# A nanobody against 4a-hydroxytetrahydrobiopterin dehydratase

The target was a bacterial 4a-hydroxytetrahydrobiopterin dehydratase. The nanobody's site centred on the target's C-terminal helix and tail and extended to a neighbouring loop and strand. The effects on binding described here may be plausible, but structures and outcomes alike were computed, not measured.

Target sequence: MPNRLTEAQIHQHMRNLPGWTTDGQSLFYVQTFEDFVDAIAFVNQLIEPAEELGHHPDITIQYNRVSLQLTTHDAQGLTHLDFQLAHKILQL

Starting nanobody: QVQLQESGGGLVQAGGSLRLSCVASGRTVSDYLMVWFRQAPGKERKFVAAIGRTNKLYAESVKGRFTISRDNAKNTVHLQMNSLKPEDTAVYYCHSTDDTGEDGYWGKGTQVTVSS

In silico complex, binder last:
């Protein structure tokens, strides 16, 4: 069972996670692409890291705007899995 | 041993352009997240732009004016800065994290000064 992170641990991880924000319960990422094709291409790139970790974001697509939300439901908050996936997403 | 070296900073008039370079050794820039940060005197370092494998991300304050790019043959990341403003004045740092998201490697920085 993944361990819920403390507020201090979350603050530490956020320092190296540009482009992501948090409310202490979830991580949020929003990116606007040039067009729908680029937005869908980005979403397709999420498949590999999400499947590799067994951890998946909530994904919302509004034409060229992609919104991601990460949380660990079983922990009712953020865990290392959320940050691992968020970092892999930045490396796409 | 990973080392990052920035260059291309200098003094430029508002509205001008500069191109920063970050040459890496001990790490292939196409395999890792590469990030530009900047730090004005007395302030915290702030995110400017990042380049992953194919994706690019920009701070809202520089979007449309700055372009991050990569030259894999020279193992170099560039930051093209156009339409420079006095508020862009800062030391610009190149940064690379490992694939675990831990605090990674920083260059020594290059000074950019934009005069009005």
């Amino acid at each position: 069972m993944p361990n819920r992170l403390t507020e201090a641990q979350i603050h530490q991880h956020m320092r190296n996670l540009p482009g992501w924000t948090t409310d202490g319960q979830s991580l949020f990422y929003v990116q606007t692409f040039e067009d729908f094709v680029d937005a869908i291409a980005f979403v397709n790139q999420l498949i590999e890291p999400a499947e590799e970790l067994g951890h998946h974001p909530d994904i919302t697509i509004q034409y060229n705007r992609v919104s991601l939300q990460l949380t660990t439901h079983d922990a009712q908050g953020l865990t290392h899995l959320d940050f691992q996936l968020a970092h892999k997403i930045l490396q796409l | 041993q990973v080392q990052l070296q920035e260059s291309g900073g200098g003094l430029v008039q508002a509205g001008g352009s500069l191109r920063l370079s970050c040459v890496a050794s001990g790490r292939t820039v196409s395999d890792y997240l590469m990030v530009w940060f900047r730090q004005a005197p007395g302030k915290e370092r702030k995110f400017v732009a990042a380049i992953g494998r194919t994706n690019k991300l920009y701070a809202e304050s520089v979007k449309g004016r700055f372009t991050i790019s990569r030259d894999n043959a020279k193992n170099t990341v560039h930051l093209q800065m156009n339409s420079l403003k006095p508020e862009d004045t800062a030391v610009y740092y190149c940064h690379s994290t490992d694939d675990t998201g831990e605090d990674g490697y920083w260059g020594k920085g290059t000074q950019v000064t934009v005069s009005s």

Numbering is sequential along each chain and follows no antibody scheme. Each mutant was compared with its parent, the best design up to that point.

At the start, binder L33 in CDR1 rested on target L90, and framework F47 on target P18. In CDR2, R53 and N55 paired backbone to backbone with target Q91 and L92, while N55 and the K56 backbone hydrogen-bonded to target Q31. In CDR3, T97 and the D98 backbone hydrogen-bonded to target H87.

## The loops around the target's C-terminus

L33N with D99T ranked lower than the starting design. Binder N33 made hydrogen bonds to the backbone of target H87 and Q91, and T99 met target K88. These additions may not have repaid the cost of putting a polar amide against target L90.

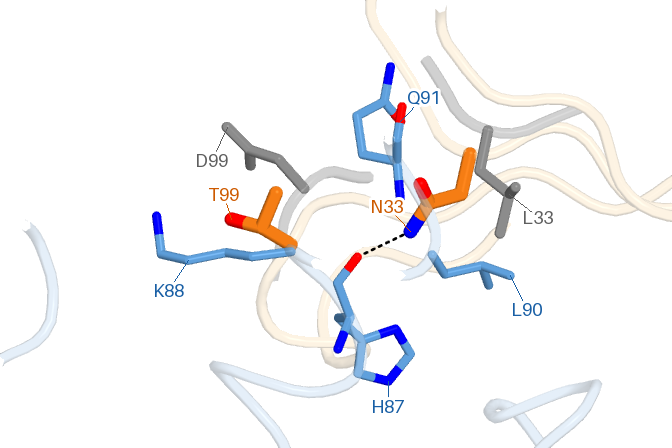
L33N and D99T beside target H87, K88, L90 and Q91, with old side chains in gray, new ones in orange and target residues in blue. These views use one predicted model apiece and draw its polar contacts as dashes; the discussion ignores those that don't recur across predictions.

The L33I, N55K mutant was expected to be a much weaker binder and could not be placed reliably. Isoleucine branches closer to the backbone than leucine and may have fitted target L90 poorly, or the long lysine may have disrupted the bond to target Q31.

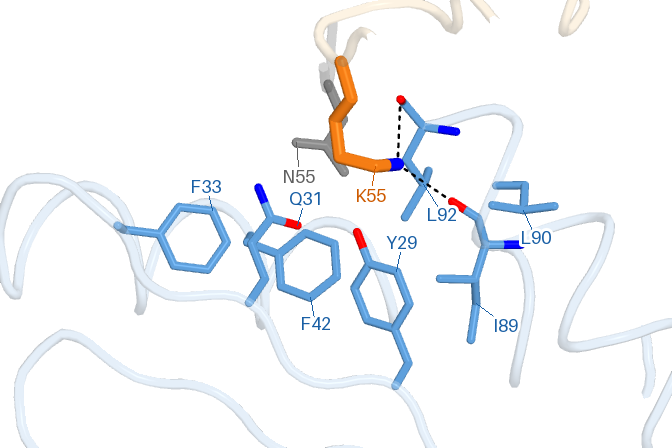
N55K among target Y29, Q31, F33, F42 and L92.

L33N paired with T97N was predicted to be severely damaging, and no dependable complex emerged. Both residues had held the C-terminal helix, at target L90 and H87, and both replacements removed nonpolar surface.

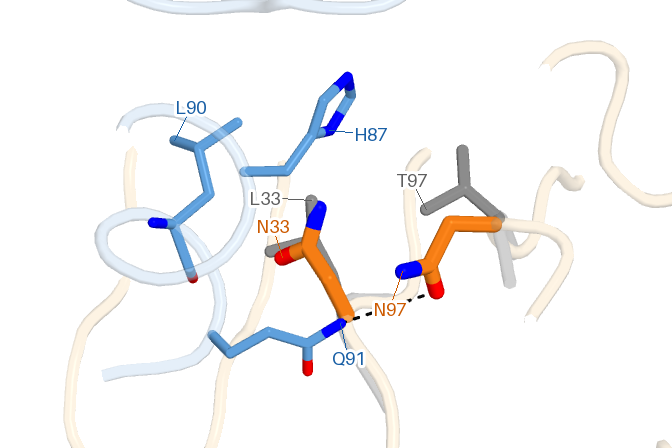
L33N and T97N next to target H87, L90 and Q91.

With G52N, D98N and G101Y, the modelled interaction got weaker. Binder Y101 reached a patch of target H13, H80, F83, Q84 and H87, and N52 bonded to the target L90 backbone. However, CDR2 lost its backbone pairing with target Q91 and L92, and position 98 its bond to target H87, which may have outweighed the gains.

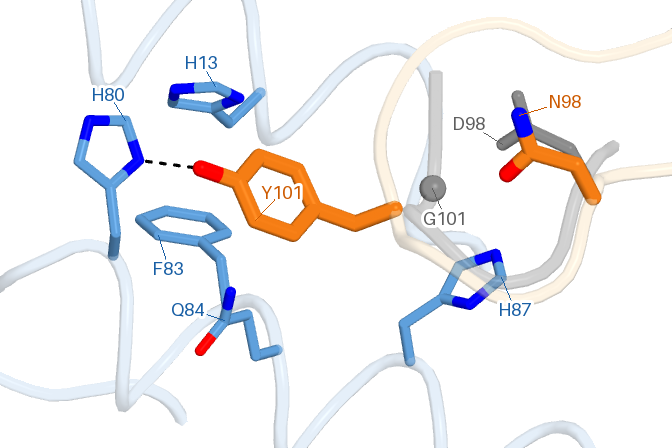
G101Y and D98N with target H13, H80, F83, Q84 and H87.

N55F, K56I and D103N together ranked far lower, with no trustworthy binding geometry. Phenylalanine could not supply asparagine's side-chain hydrogen bond to target Q31, though the other mutations may have contributed.

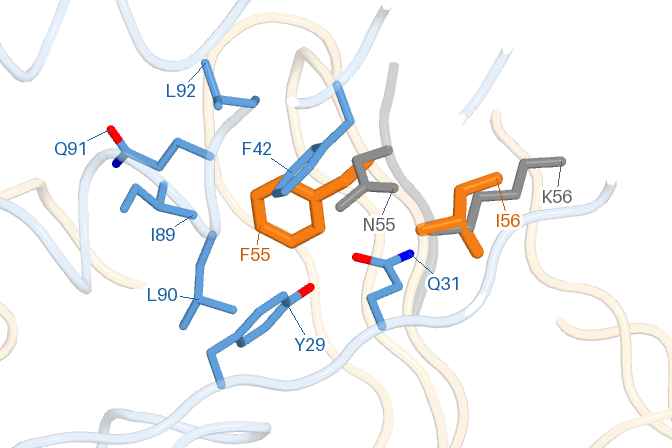
N55F and K56I laid onto the parent's pose, near target Y29, Q31, F42 and L92.

D99H with G104D was expected to enhance affinity, and this mutant became the parent. Binder D99 had only grazed the helix, whereas H99 lay against target Q91 and bonded to it through the backbone. Position 104, previously without a lasting contact, now hydrogen-bonded to target N16, whose amide is a natural partner for a carboxylate.

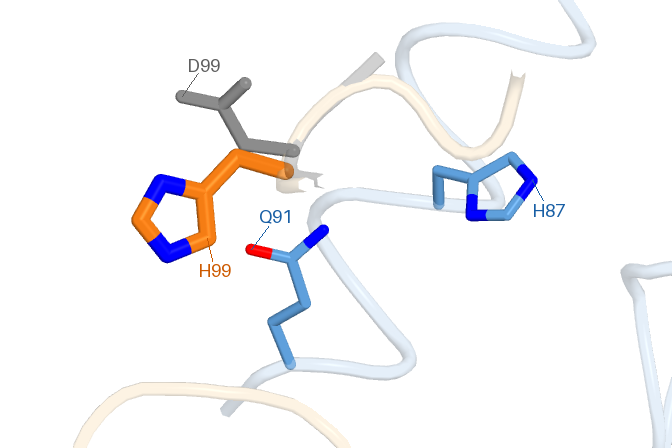
D99H alongside target H87 and Q91.

## CDR2 between the strand and the tail

The combination L33I, G52D and N55T was predicted to be highly damaging and left the binding mode unresolved. Binder G52 lay close to target L90, Q91 and L92, where an aspartate might be crowded or repelled by the terminal carboxylate.

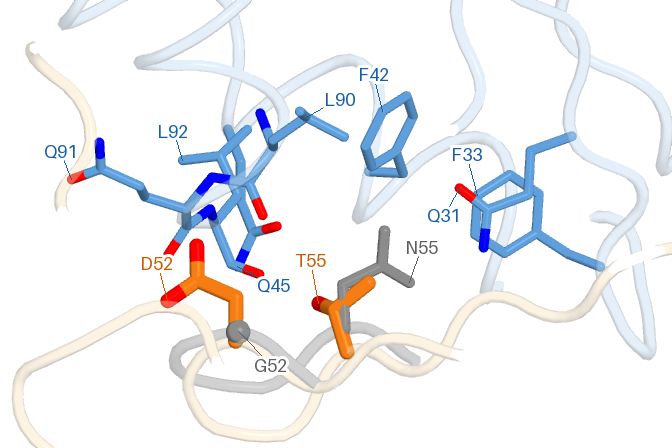
N55T and G52D superposed on the parent's pose, with target Q31, F42, L90, Q91 and L92.

L57P with H99K made the modelled interaction much weaker. Proline gave up most of the leucine's contact with target Y29 and Q31, and neighbouring binder K56 lost its backbone bond to the latter. Binder K99 kept the backbone bond to target Q91 without histidine's packing, and the bond from D104 to target N16 disappeared.

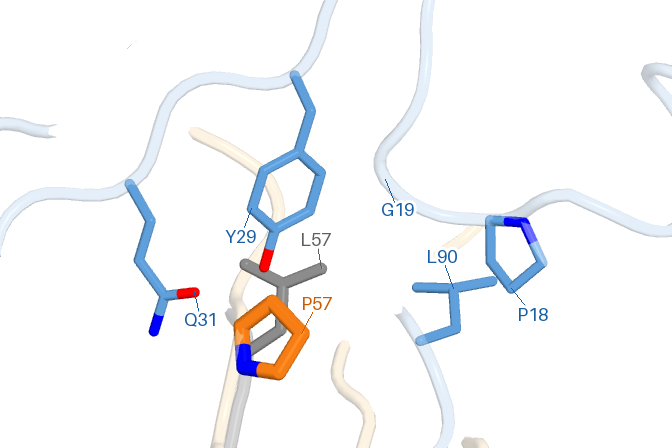
L57P near target P18, G19, Y29, Q31 and L90.

T54E plus N55Y was predicted to be tolerated, ranking about level with the parent, which was retained. The tyrosine settled against target F33, F42 and L92, hydrophobic company suited to a ring, and E54 paired with the target L92 backbone. Lost contacts between binder positions 55 to 57 and target Q31 perhaps cancelled the benefit.

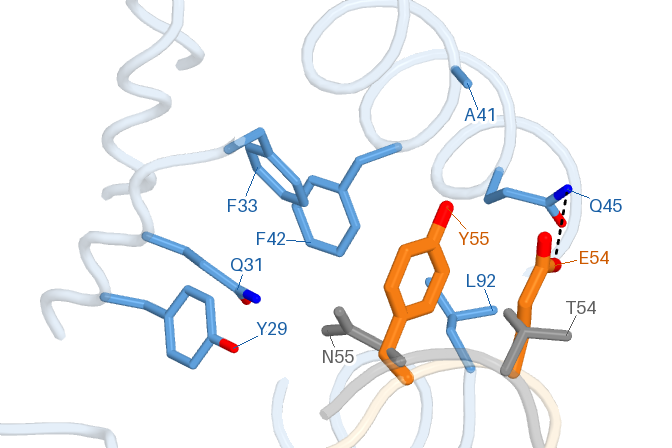
N55Y and T54E with target Q31, F33, F42, Q45 and L92.

## The helical face and its margins

The G101T, E102L mutant was expected to be a stronger binder and took over as parent. Binder E102 had made no steady contact, but L102 nestled against target H13, H80, F83 and Q84. Covering this ring-rich patch with a nonpolar side chain probably helped, even though position 101 let go of target N16 and CDR2 lost its bonds to target Q31.

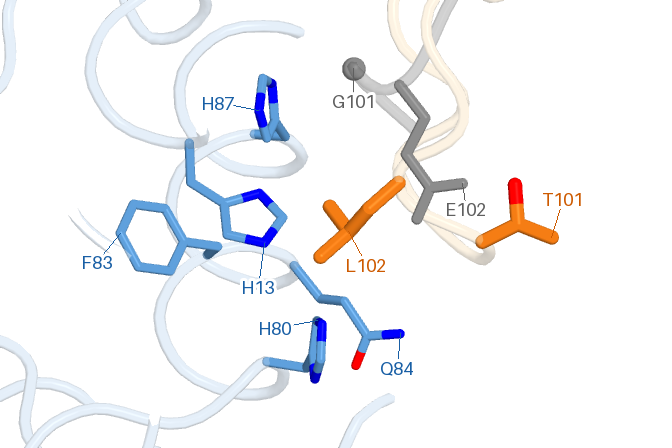
E102L and G101T beside target H13, H80, F83, Q84 and H87.

D31R, G52D and T54A ranked far below this new parent, and no convincing complex was found. The binder D31 backbone had bonded to target Q91. Reversing its charge may have mattered, as may placing aspartate at position 52 again.

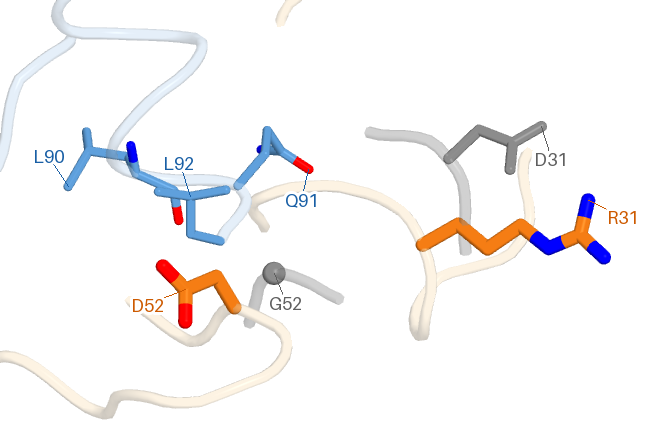
G52D and D31R next to target L90, Q91 and L92.

L57Q, T100N and L102E were expected to reduce affinity sharply. The mutant's placement was uncertain, but it lacked the leucine that had covered target F83 and the threonine whose backbone had bonded to target Q84.

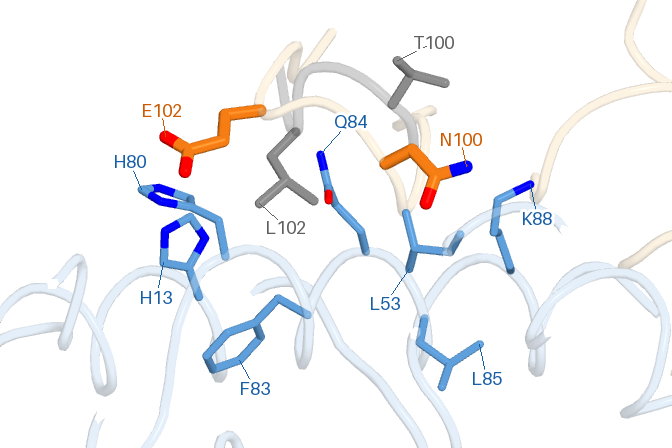
L102E and T100N overlaid on the parent's pose, near target H13, H80, F83, Q84 and K88.

G52H with H99G also ranked far lower and yielded no reliable arrangement. Histidine added bulk close to target L90 and Q91, while glycine removed the side chain that had rested on target H87 and K88.

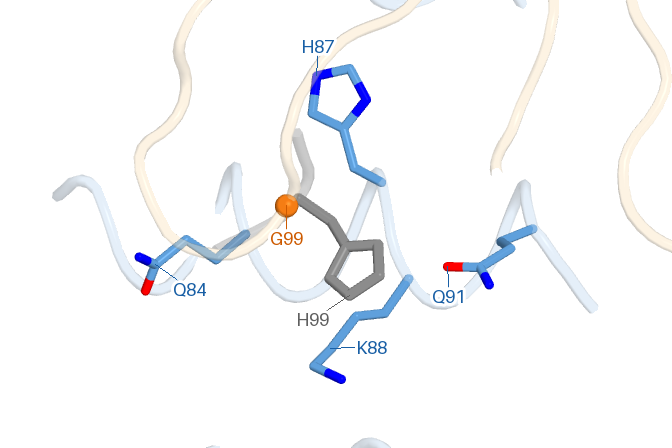
H99G laid onto the parent's pose, with target Q84, H87, K88 and Q91.

For Y32N with L57I, the modelled interaction got weaker. Both positions merely brushed the target before and after, so the contacts did not explain the decline.

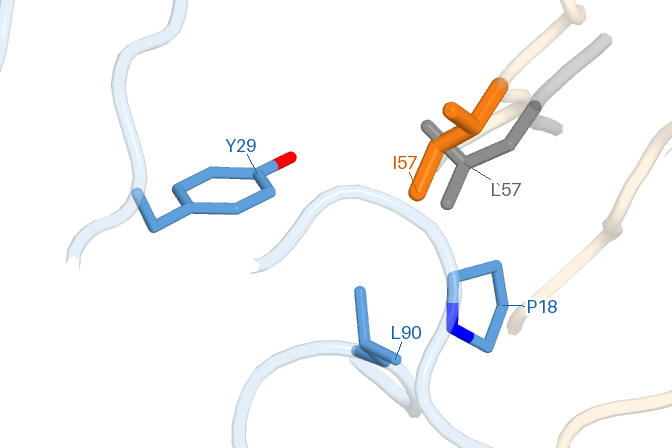
L57I near target P18, Y29 and L90.

D31P, N55L and T97I were predicted to be damaging. Binder L55 found target F42 and L90, and I97 stayed against target H87. Proline, which restricts the backbone and has no amide hydrogen, lost position 31's bond to target Q91, a possible cause.

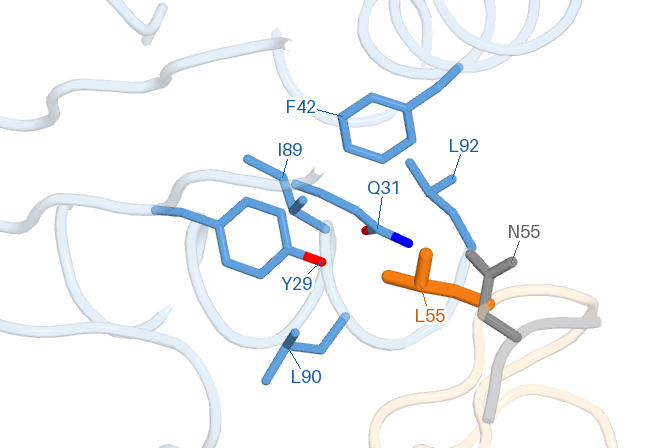
N55L among target Y29, Q31, F42, L90 and L92.

H99D, L102E and D104G, all returns to starting residues, ranked lower. The nanobody shifted, and position 99 kept only a faint contact with target H87. Binder E102 left the F83 patch on the target for a backbone bond to target N16, which G104 no longer held.

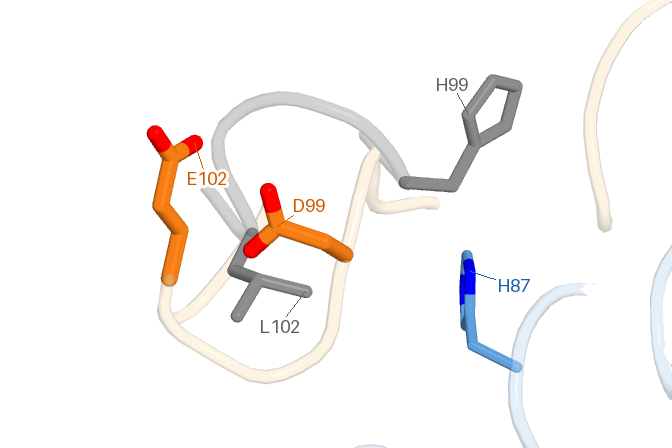
L102E and H99D near target H87, with the parent laid onto the mutant's pose.

D31N with L102E was expected to give a much weaker binder. Binder N31 lost touch with target Q91, and E102 only skimmed target H13 and H80. Burying a carboxylate is costly, which may explain why it did not fill the leucine's place.

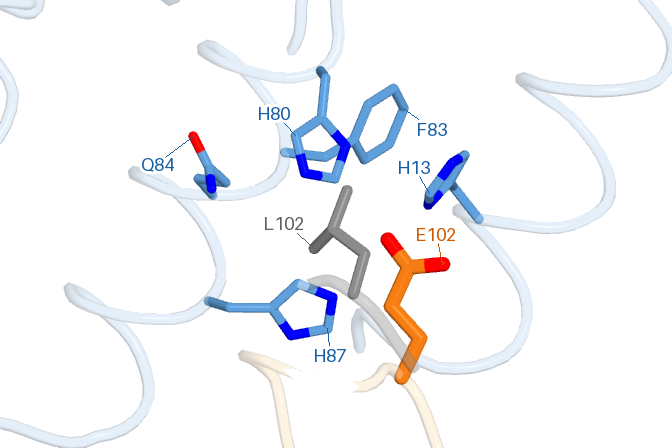
L102E with target H13, H80, F83, Q84 and H87.

S30A, N55Y and H99S were predicted to be advantageous and were kept. Binder Y55 preserved the backbone pairing with target L92, added packing against target F33 and F42, and hydrogen-bonded to target Q45. The small, polar S99 stayed against target H87 and K88 while bonding to K88 and Q91. Binder position 30 made no lasting contact either way, so the other mutations were the likelier contributors.

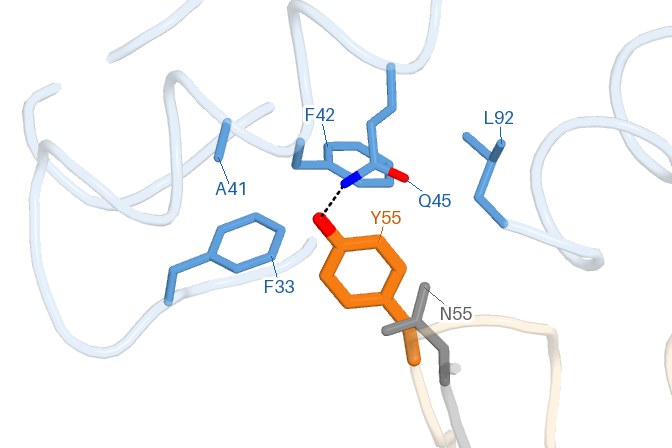
N55Y beside target F33, A41, F42, Q45 and L92.

## The interface as a whole

That mutant was the best design overall and ranked far higher than the start, with a confidently predicted interface. Relative to the starting nanobody, it carried S30A, N55Y, D99S, G101T, E102L and G104D.

Final nanobody: QVQLQESGGGLVQAGGSLRLSCVASGRTVADYLMVWFRQAPGKERKFVAAIGRTYKLYAESVKGRFTISRDNAKNTVHLQMNSLKPEDTAVYYCHSTDSTTLDDYWGKGTQVTVSS

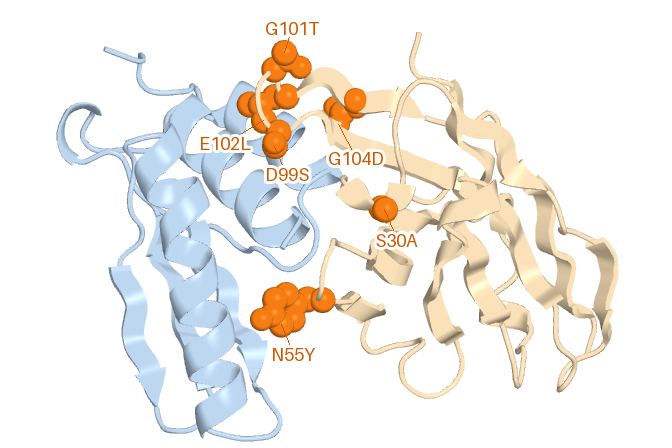
The final complex, with the target in pale blue, the binder in pale orange and side chains that differ from the start as orange spheres.

No mutation was tried alone, so preferences at single positions are inferences. In CDR3, the predictions favored a nonpolar leucine at 102 against target H13, H80, F83 and Q84, and a hydrogen-bond acceptor such as aspartate at 104 facing target N16. At 99 they favored serine or histidine, polar residues that fitted against the C-terminal helix.

In CDR2, they favored backbone pairing with target Q91 and L92, and a tyrosine at 55 that could both cover target F33 and F42 and bond to Q45. Hydrophobicity alone seemed insufficient there, since mutants carrying phenylalanine or leucine ranked lower.

The predictions argued against returning glutamate to binder position 102, adding a side chain at G52, or replacing D31, L33, L57 or T97. Every mutant containing one of those changes ranked below its parent.